The target was dihydroorotate dehydrogenase from Robiginitomaculum sp., possibly a single domain of it.

Target sequence (residues unprefixed): MDDVIYRLMDQQSWLEAKRTGMFSGSADDKRDGFIHFSTAATVRETARRYYADIPDLMLISVAVKDIEGHLKWEPSRGGVLFPHLYAPLSVSSIQTEQLLDRLENGHNFGPQIP

Starting antibody Fv (heavy chain H:, light chain L:, each numbered sequentially): VH: EVKLEESGGGLVQPGGSMKLSCAASGFNFLSNLVDWVRQSPEKGLEWVAEILLLAGKPAIHYAESVKGRFTVSRDDSKSSVYLQMNSLRAEDTGIYYCSGWSRFYWGQGTLVTVSA VL: QVVLTQSPGIMSASPGEKVTITCSASSSVRHMYWFQQKPGTSPKLWIYSTSNLASGVPARFRGSGSGTSYSLTISRMEAEDAATYYCQQLGLSSSTFGGGTKLEIK

Predicted starting complex, target first:
Amino acid sequence: MDDVIYRLMDQQSWLEAKRTGMFSGSADDKRDGFIHFSTAATVRETARRYYADIPDLMLISVAVKDIEGHLKWEPSRGGVLFPHLYAPLSVSSIQTEQLLDRLENGHNFGPQIP
Amino acid sequence: EVKLEESGGGLVQPGGSMKLSCAASGFNFLSNLVDWVRQSPEKGLEWVAEILLLAGKPAIHYAESVKGRFTVSRDDSKSSVYLQMNSLRAEDTGIYYCSGWSRFYWGQGTLVTVSA
Amino acid sequence: QVVLTQSPGIMSASPGEKVTITCSASSSVRHMYWFQQKPGTSPKLWIYSTSNLASGVPARFRGSGSGTSYSLTISRMEAEDAATYYCQQLGLSSSTFGGGTKLEIK
């Protein structure tokens, strides 16, 4: 179904991950026991709900096939299945990284996410 | 297989210049940080500089002891990182390592001797 | 800048002894990294992000700590553990190493 999934985080958190080689999760991820990801269909709403006030917001993509051994699709808000990663994310496994432009009422994702 | 190889060390007089190279292979160069770290008997290990890409843009940081004298650069077509060292001082003497993939991989080091 | 002070500077341990090496930071840091180095070789990452063992590191090693106080512990000293151990912290735009702890086998 989805072959690429997305993670949002502030730029400082991503820089720390790049310096250490691993993203081990936000405080919320650690509390829940897995790293939260979004799909192309859900990532814009996730940004609006939880990241609206983050001026330097990173969008990170990962191919599902590269992490599927630890990935589970589980119901979350609205009963929609969301990808949850039950392992740290290796920085070497990411596909793309992008800094999103902050606009008055949200972040600009551009046209590249289907 | 990840490999890092330093080169360019040698003897140089105080006030002189030298350029070190770090060639990387088997390494996702675009996604990972590369460090320069030096070692001397007097000070042990000392971080010198780092370079990484953040959303396609270089992020470069230097130790206070080398700011203004040392410059890091990268050449992605050669999978290489460089350390240009100017206005060298005796306290810059040491073995210079490059390390990558969050310091999991280290080269064998290249000796820099700053002496009259 | 954050200064890391390792203690002790030099120590000896007999086979089977518990070893603790400490690294104290002049201000709070998020994580500590540990490196093992033997004479004539490059440093090796030993413990990353405070408590995670690098690949190939024996389970007798443990990293712990938070804030300004961190430690590397060997539950039972073995001869191959004789080496110099360095701690390192990573700031947002800088990094520092401790002065090293030389660990010798009795």

All structures and outcomes below were computed by structure prediction, and none was measured in an assay.

## Trial 1: CDR-H3

The replacement H:p.Ser102Pro removed a serine that lay against target Thr20 and hydrogen-bonded to the backbone of Gly21. It was predicted to strengthen binding, and the variant became the template, the running best on which further trials were built. The pose shifted, leaving the proline only grazing Arg19 and Thr20. H:Trp101 moved from Ser92 to Arg19, and L:Arg30 gained contacts with Gln12 and Ser13, while H:Leu52 left Leu15 and H:Arg103 lost a hydrogen bond to the Arg19 backbone. Proline restricts the backbone, so the benefit may have come from how it positioned the loop.

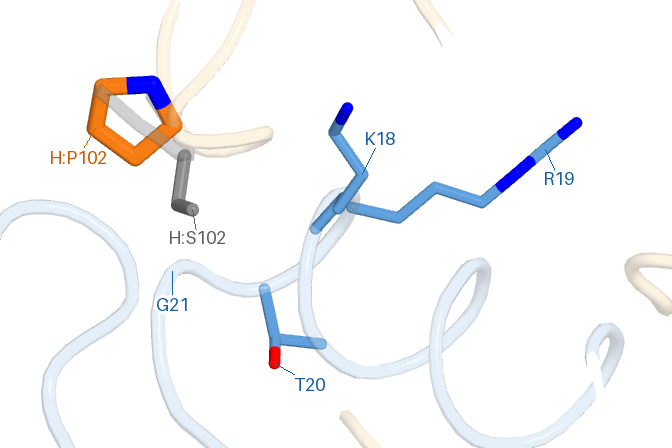
H:p.Ser102Pro beside target Lys18 to Gly21, with the old side chain gray, the new one orange and target residues blue. In every panel, a dashed line is a polar contact in that particular model; only those that persist from model to model count as bonds in the text.

## Trial 2: CDR-H2

H:p.Ala55Leu enlarged a residue that rested on target Gln98 and hydrogen-bonded through its backbone to Glu97. The modelled interaction became much weaker, and the template was kept. No reliable pose emerged. A bulky side chain probably could not fit where the loop ran so close to the target strand.

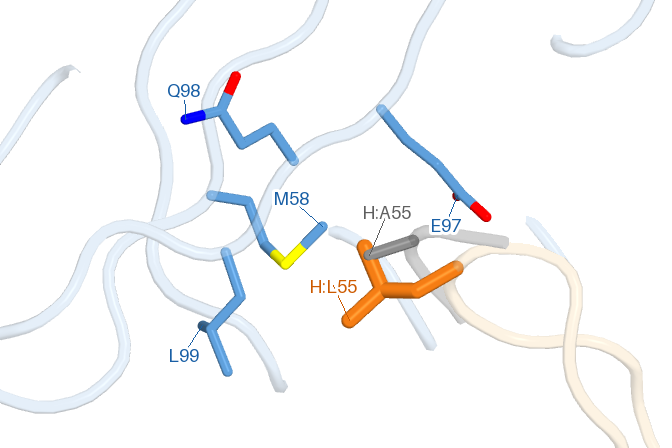
H:p.Ala55Leu with target Met58, Glu97, Gln98 and Leu99.

## Trial 3: CDR-H1, CDR-H3 and CDR-L3

H:p.Phe29Ser, H:p.Pro102Thr, H:p.Arg103Pro and L:p.Leu90Pro were combined. H:Phe29 had no lasting target contact, H:Pro102 brushed Arg19 and Thr20, and L:Leu90 lay against Arg19. H:Arg103 shared a backbone hydrogen bond with Arg19, despite their like charges. The variant came out behind in the prediction and was dropped.

H:Thr102 hydrogen-bonded to the Lys18 backbone and met Gly21, L:Pro90 stayed on Arg19, and L:Leu92 reached Leu15. Neither H:Ser29 nor H:Pro103 held a contact. Losing the backbone bond at H:103 may have mattered, but no replacement was isolated.

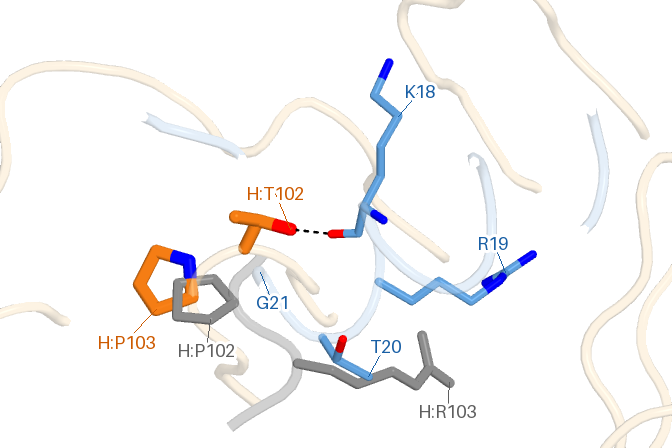
H:p.Pro102Thr and H:p.Arg103Pro with target Lys18 to Gly21.

## Trial 4: CDR-L2

L:p.Ser49Thr added a methyl group to a residue in marginal contact with target Thr20. Predicted binding was essentially unchanged, and the serine stayed. Threonine made the same faint contact, suggesting that this edge position contributed little.

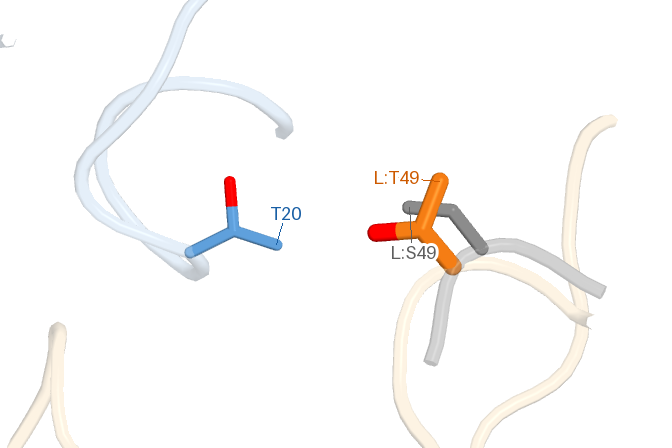
L:p.Ser49Thr with target Thr20.

## Trial 5: Heavy-chain loops and CDR-L1

This trial joined H:p.Leu33Ala, H:p.Leu54Phe, H:p.Phe104Asp and L:p.Tyr33Asn. H:Leu33 had lain against target Arg19, and H:Leu54 against Gln11 and Met58. L:Tyr33 skimmed Glu16 and Thr20, while H:Phe104 had no persistent target contact. The set was predicted to weaken binding greatly and was discarded. The complex could not be modelled with confidence. Reduced cover of Arg19, crowding near Met58 or a new charge within the antibody could each have contributed.

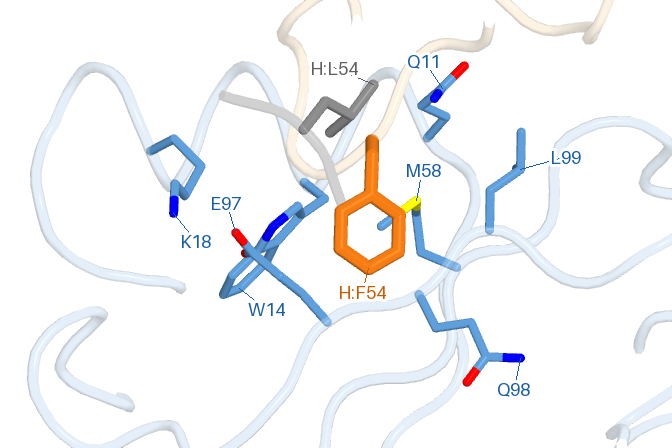
H:p.Leu54Phe with target residues including Gln11, Trp14 and Met58.

## Trial 6: CDR-H2

H:p.Ala55Thr introduced a branched, polar side chain at the alanine that met target Glu97 and Gln98. The modelled interaction weakened, so the template stood. Threonine pressed against Glu97 and hydrogen-bonded to its backbone, and the L:Leu90 backbone gained a bond to Gln12. However, the original backbone bond from H:55 and the Gln98 contact were gone. As with leucine, extra bulk seemed to disturb the close approach to the strand.

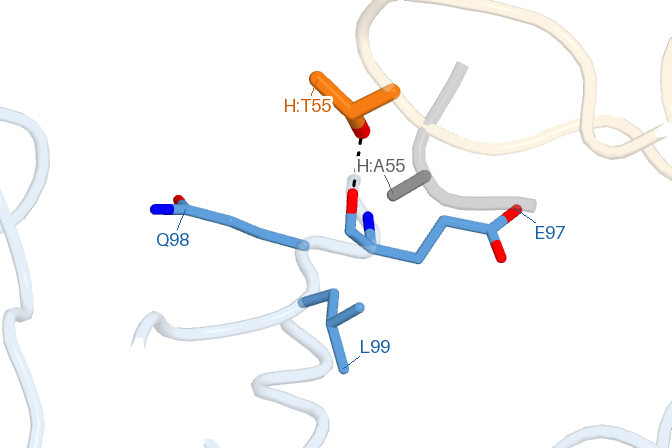
H:p.Ala55Thr with target Glu97, Gln98 and Leu99.

## Trial 7: CDR-H2

H:p.Leu54Asp put a carboxylate in place of the leucine nestled against target Gln11 and Met58. This variant fell far behind in the prediction and was set aside. It yielded no dependable pose. Aspartate offers little nonpolar surface to a methionine and is costly to bury, which plausibly explained the loss.

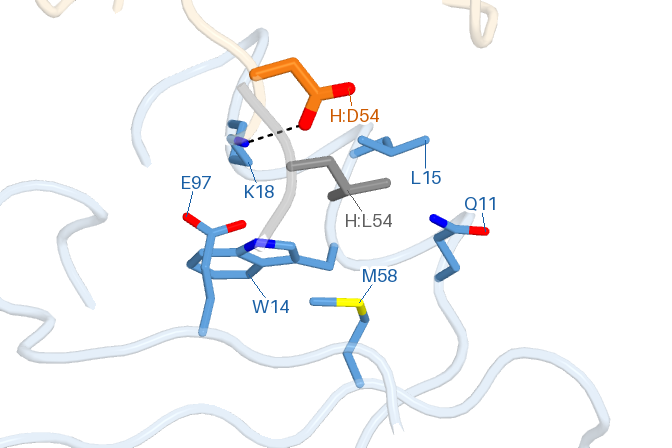
H:p.Leu54Asp with target residues including Gln11, Met58 and Glu97.

## Trial 8: CDR-L3

L:p.Leu92Tyr exchanged the leucine lying on target Gln11 and Gln12 for an aromatic residue. Predicted binding weakened sharply, and leucine was retained. The binder's placement became uncertain, perhaps because the long, rigid ring could not settle against this part of the helix.

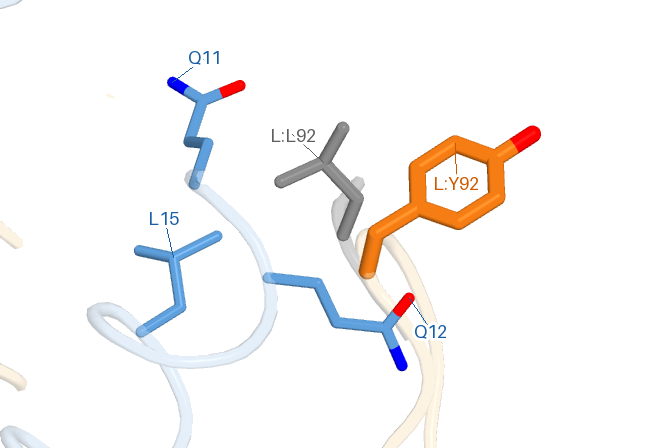
L:p.Leu92Tyr with target Gln11, Gln12 and Leu15.

## Trial 9: CDR-H2, CDR-L1 and CDR-L3

H:p.Glu50Asp accompanied L:p.Arg30Tyr, L:p.Tyr33Met and L:p.Leu92Pro. H:Glu50 had formed a salt bridge with target Arg19. L:Arg30 had formed one with Glu16, besides touching Gln12 and hydrogen-bonding to Ser13. L:Tyr33 grazed Glu16 and Thr20, and L:Leu92 covered Gln11 and Gln12. The combination was predicted to weaken binding and was not adopted.

In a shifted pose, H:Asp50 kept its salt bridge and L:Met33 met Glu16. L:Tyr30 lay against Asp10, Gln12 and Ile54, with a backbone bond to Gln12, while L:Pro92 only skimmed Gln11, Leu15 and Asp56. Looser packing at L:92 was one possible cause among several.

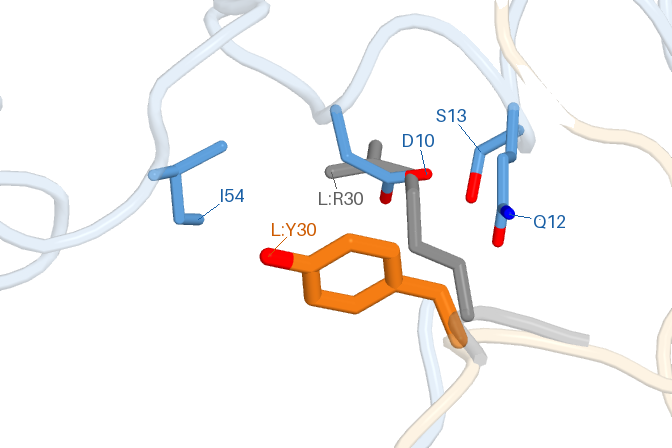
L:p.Arg30Tyr with target Asp10, Gln12, Ser13 and Ile54, the old binder superimposed on the new pose.

## Trial 10: CDR-H2, CDR-H3 and CDR-L3

The replacements were H:p.Leu54Phe, H:p.Arg103Leu, L:p.Leu90Ile and L:p.Leu92Pro. In the template, H:Leu54 contacted target Gln11 and Met58, H:Arg103 and L:Leu90 adjoined Arg19, and L:Leu92 contacted Gln11 and Gln12. The modelled interaction became far weaker, and none was carried forward. No trustworthy pose was obtained. H:Phe54 and L:Pro92 had each appeared in an earlier unfavorable combination, which cast suspicion on them without establishing a cause.

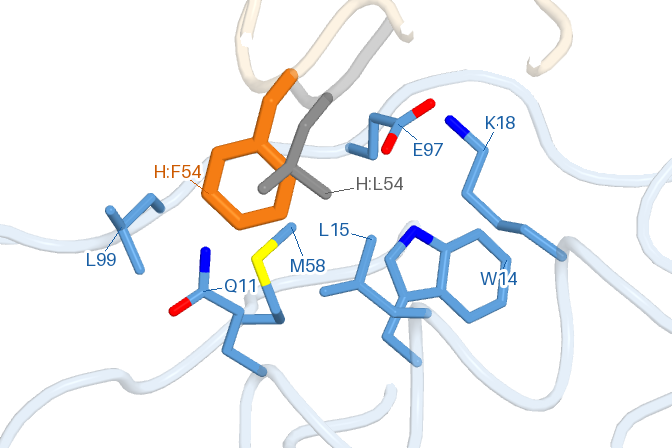
H:p.Leu54Phe with target residues including Gln11, Leu15 and Met58.

## Trial 11: CDR-L3

L:p.Leu92Glu placed a negative charge where leucine had rested on target Gln11 and Gln12. The prediction put it far behind the template, which was kept. The variant had no well-defined pose. Together with the tyrosine result, this suggested a need for compact nonpolar packing, and nearby target Asp56 may also have repelled the glutamate.

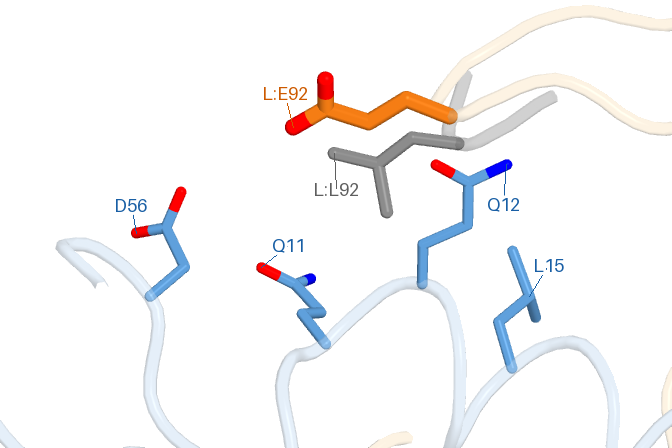
L:p.Leu92Glu with target Gln11, Gln12, Leu15 and Asp56, the variant superimposed on the template's pose.

## Trial 12: CDR-L3

L:p.Gly91Tyr added a large side chain to a glycine that lightly touched target Leu15 and Arg19. It was predicted to weaken binding and was left out. Tyrosine lay against Gln12, and the L:Leu92 backbone gained a hydrogen bond to that residue. These added contacts did not explain the outcome, though the loop may have needed glycine's conformational freedom.

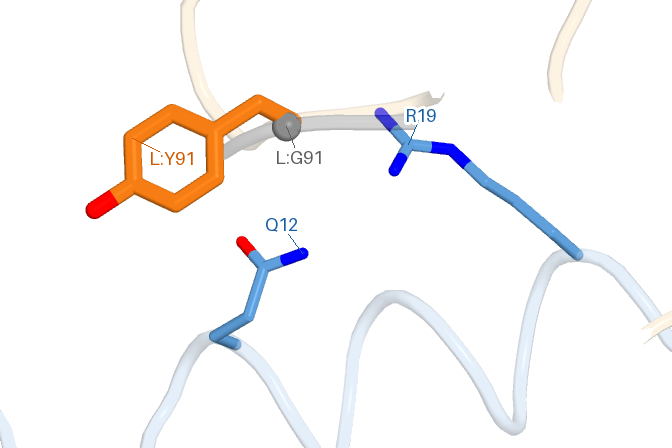
L:p.Gly91Tyr with target Gln12 and Arg19.

## Trial 13: CDR-L3

L:p.Leu90Phe substituted an aromatic ring for a leucine in contact with target Arg19. The modelled interaction grew much stronger, and this variant became the template. Phenylalanine kept the same partner, so the gain probably reflected a better contact. A flat ring can cover arginine's aliphatic stem or make a cation–π interaction with its guanidinium group.

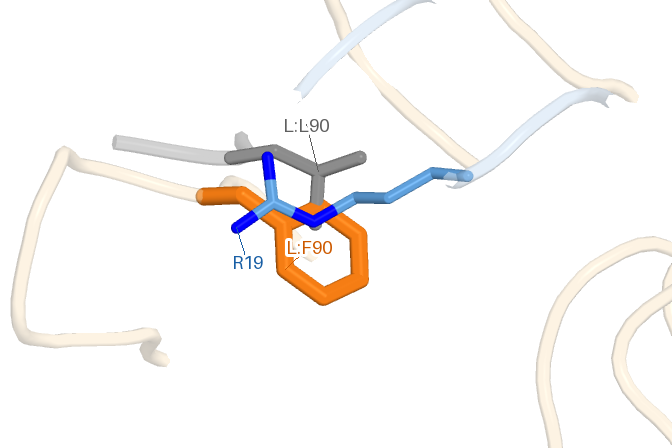
L:p.Leu90Phe with target Arg19.

## Trial 14: Heavy-chain loops and light-chain framework

H:p.Leu33Ile, H:p.Ala55Gly, H:p.Trp101Tyr and L:p.Tyr48Gln were made together. H:Leu33 by then only brushed target Arg19, whereas H:Trp101 lay against it. H:Ala55 met Glu97 and Gln98, and L:Tyr48 rested on Thr20. The variant came out ahead in the prediction, and all four replacements entered the template.

H:Ile33 sat more firmly on Arg19, and H:Tyr101 preserved the aromatic contact there. H:Gly55 kept the backbone bond to Glu97 without the Gln98 contact, and L:Gln48 scarcely reached Thr20. Snugger enclosure of Arg19 and less bulk at the strand were plausible benefits, although the contributions could not be separated.

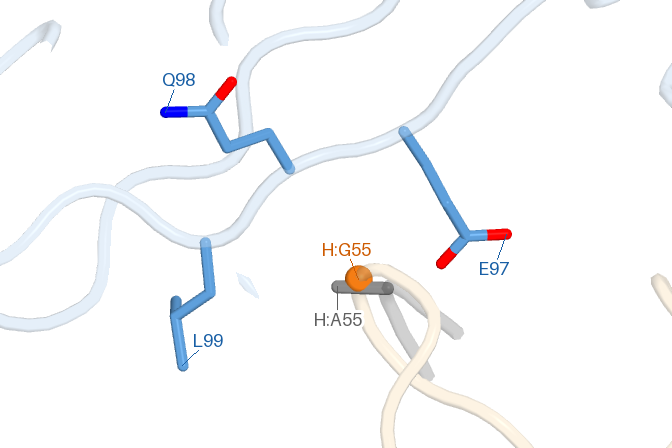
H:p.Ala55Gly with target Glu97, Gln98 and Leu99.

## Trial 15: CDR-H3

H:p.Pro102Lys put a flexible, charged residue in place of the proline, which now lay on target Thr20 and Gly21. Predicted binding dropped steeply, so proline remained. Lysine touched the same residues, but neighboring H:Tyr101 lost its contact with Arg19. This supported the idea that proline held the loop in a useful shape, although positive charge near Lys18 and Arg19 may also have been unfavorable.

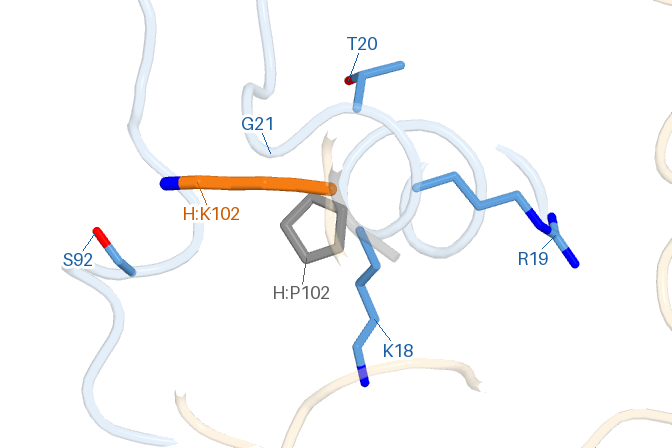
H:p.Pro102Lys with target Lys18 to Gly21 and Ser92.

## Trial 16: CDR-L3

L:p.Leu92Ile changed the branching of the side chain lying on target Gln11 and Gln12. The variant came out level in the prediction, and the template was unchanged. Isoleucine held on to Gln12 but not Gln11. Unlike tyrosine or glutamate, it preserved leucine's size and nonpolar character, which apparently sufficed.

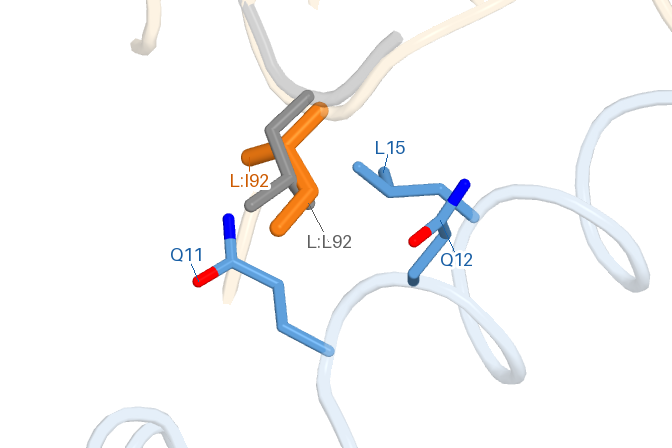
L:p.Leu92Ile with target Gln11, Gln12 and Leu15.

## Trial 17: CDR-H2

H:p.Leu53Lys altered a residue whose backbone hydrogen-bonded to target Lys18. The modelled interaction stayed about as strong, and the replacement was not taken up. The bond persisted, although H:Pro102 lost its contact with Thr20. Because H:53 engaged the target through its main chain, its side chain probably mattered little.

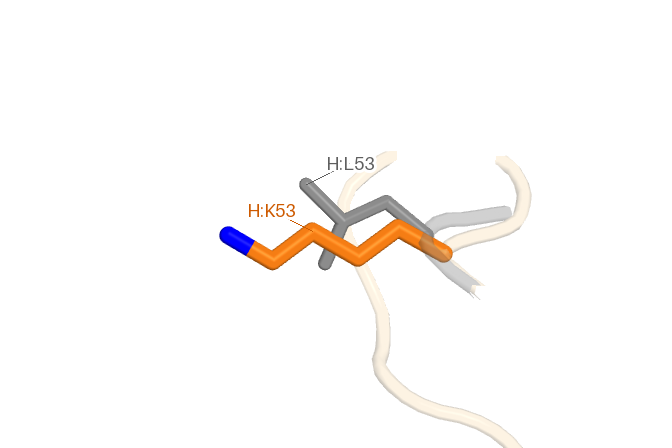
H:p.Leu53Lys, with no target residue close enough to be drawn.

## Trial 18: CDR-L1

L:p.Arg30Gly removed the side chain that touched target Gln12, hydrogen-bonded to Ser13 and formed a salt bridge with Glu16. Predicted binding hardly changed, and the template kept its arginine. Glycine made no lasting contact, but L:Tyr33 gained a hydrogen bond to Glu16 and settled on Thr20. This may have compensated, or the arginine's contacts may have been worth little, as is common for exposed salt bridges.

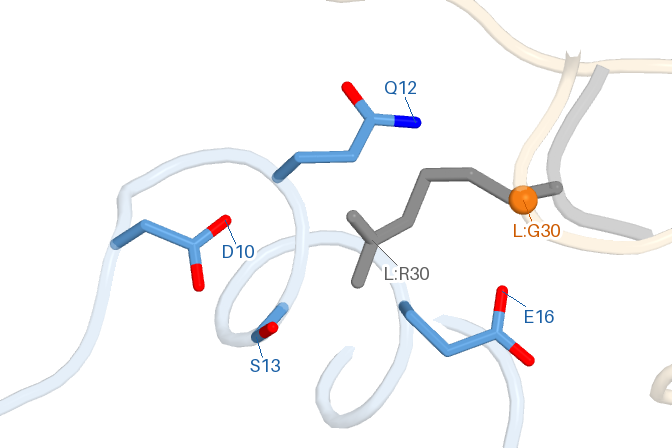
L:p.Arg30Gly with target Asp10, Gln12, Ser13 and Glu16.

## Final design and target preferences

The best design was the template from trial 14, carrying H:p.Leu33Ile, H:p.Ala55Gly, H:p.Trp101Tyr, H:p.Ser102Pro, L:p.Tyr48Gln and L:p.Leu90Phe. It had a confidently modelled interface and was predicted to bind far more strongly than the starting antibody.

Final sequence: VH: EVKLEESGGGLVQPGGSMKLSCAASGFNFLSNIVDWVRQSPEKGLEWVAEILLLGGKPAIHYAESVKGRFTVSRDDSKSSVYLQMNSLRAEDTGIYYCSGYPRFYWGQGTLVTVSA VL: QVVLTQSPGIMSASPGEKVTITCSASSSVRHMYWFQQKPGTSPKLWIQSTSNLASGVPARFRGSGSGTSYSLTISRMEAEDAATYYCQQFGLSSSTFGGGTKLEIK

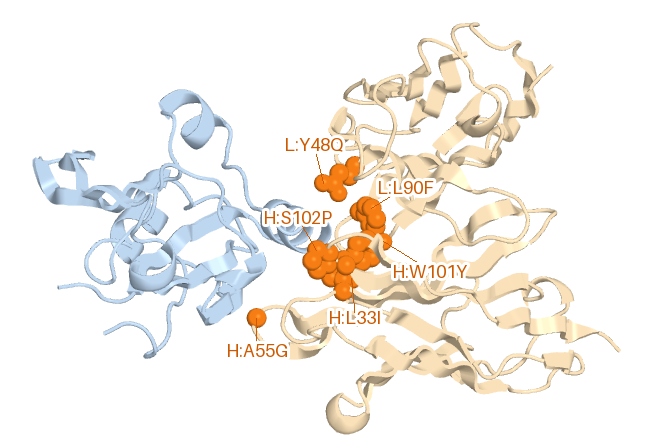
The whole final complex, with the target pale blue, the binder pale orange and side chains differing from the start as orange spheres.

The predictions favored a binder that enclosed target Arg19 with aromatic rings at L:90 and H:101, an aliphatic residue at H:33 and an acidic partner at H:50. Of these, only phenylalanine at L:90 was shown to help on its own. Proline was preferred at H:102, beside Thr20 and Gly21. Medium-sized nonpolar residues suited the flanking patches, with leucine at H:54 against Gln11 and Met58, and leucine or isoleucine at L:92 against Gln12. Glycine or alanine at H:55 allowed a backbone bond to Glu97, whereas L:30, L:49 and H:53 tolerated the individual replacements tried.

The predictions argued against larger side chains at H:55, tyrosine at L:91 or L:92, acidic residues at H:54 or L:92, and lysine at H:102.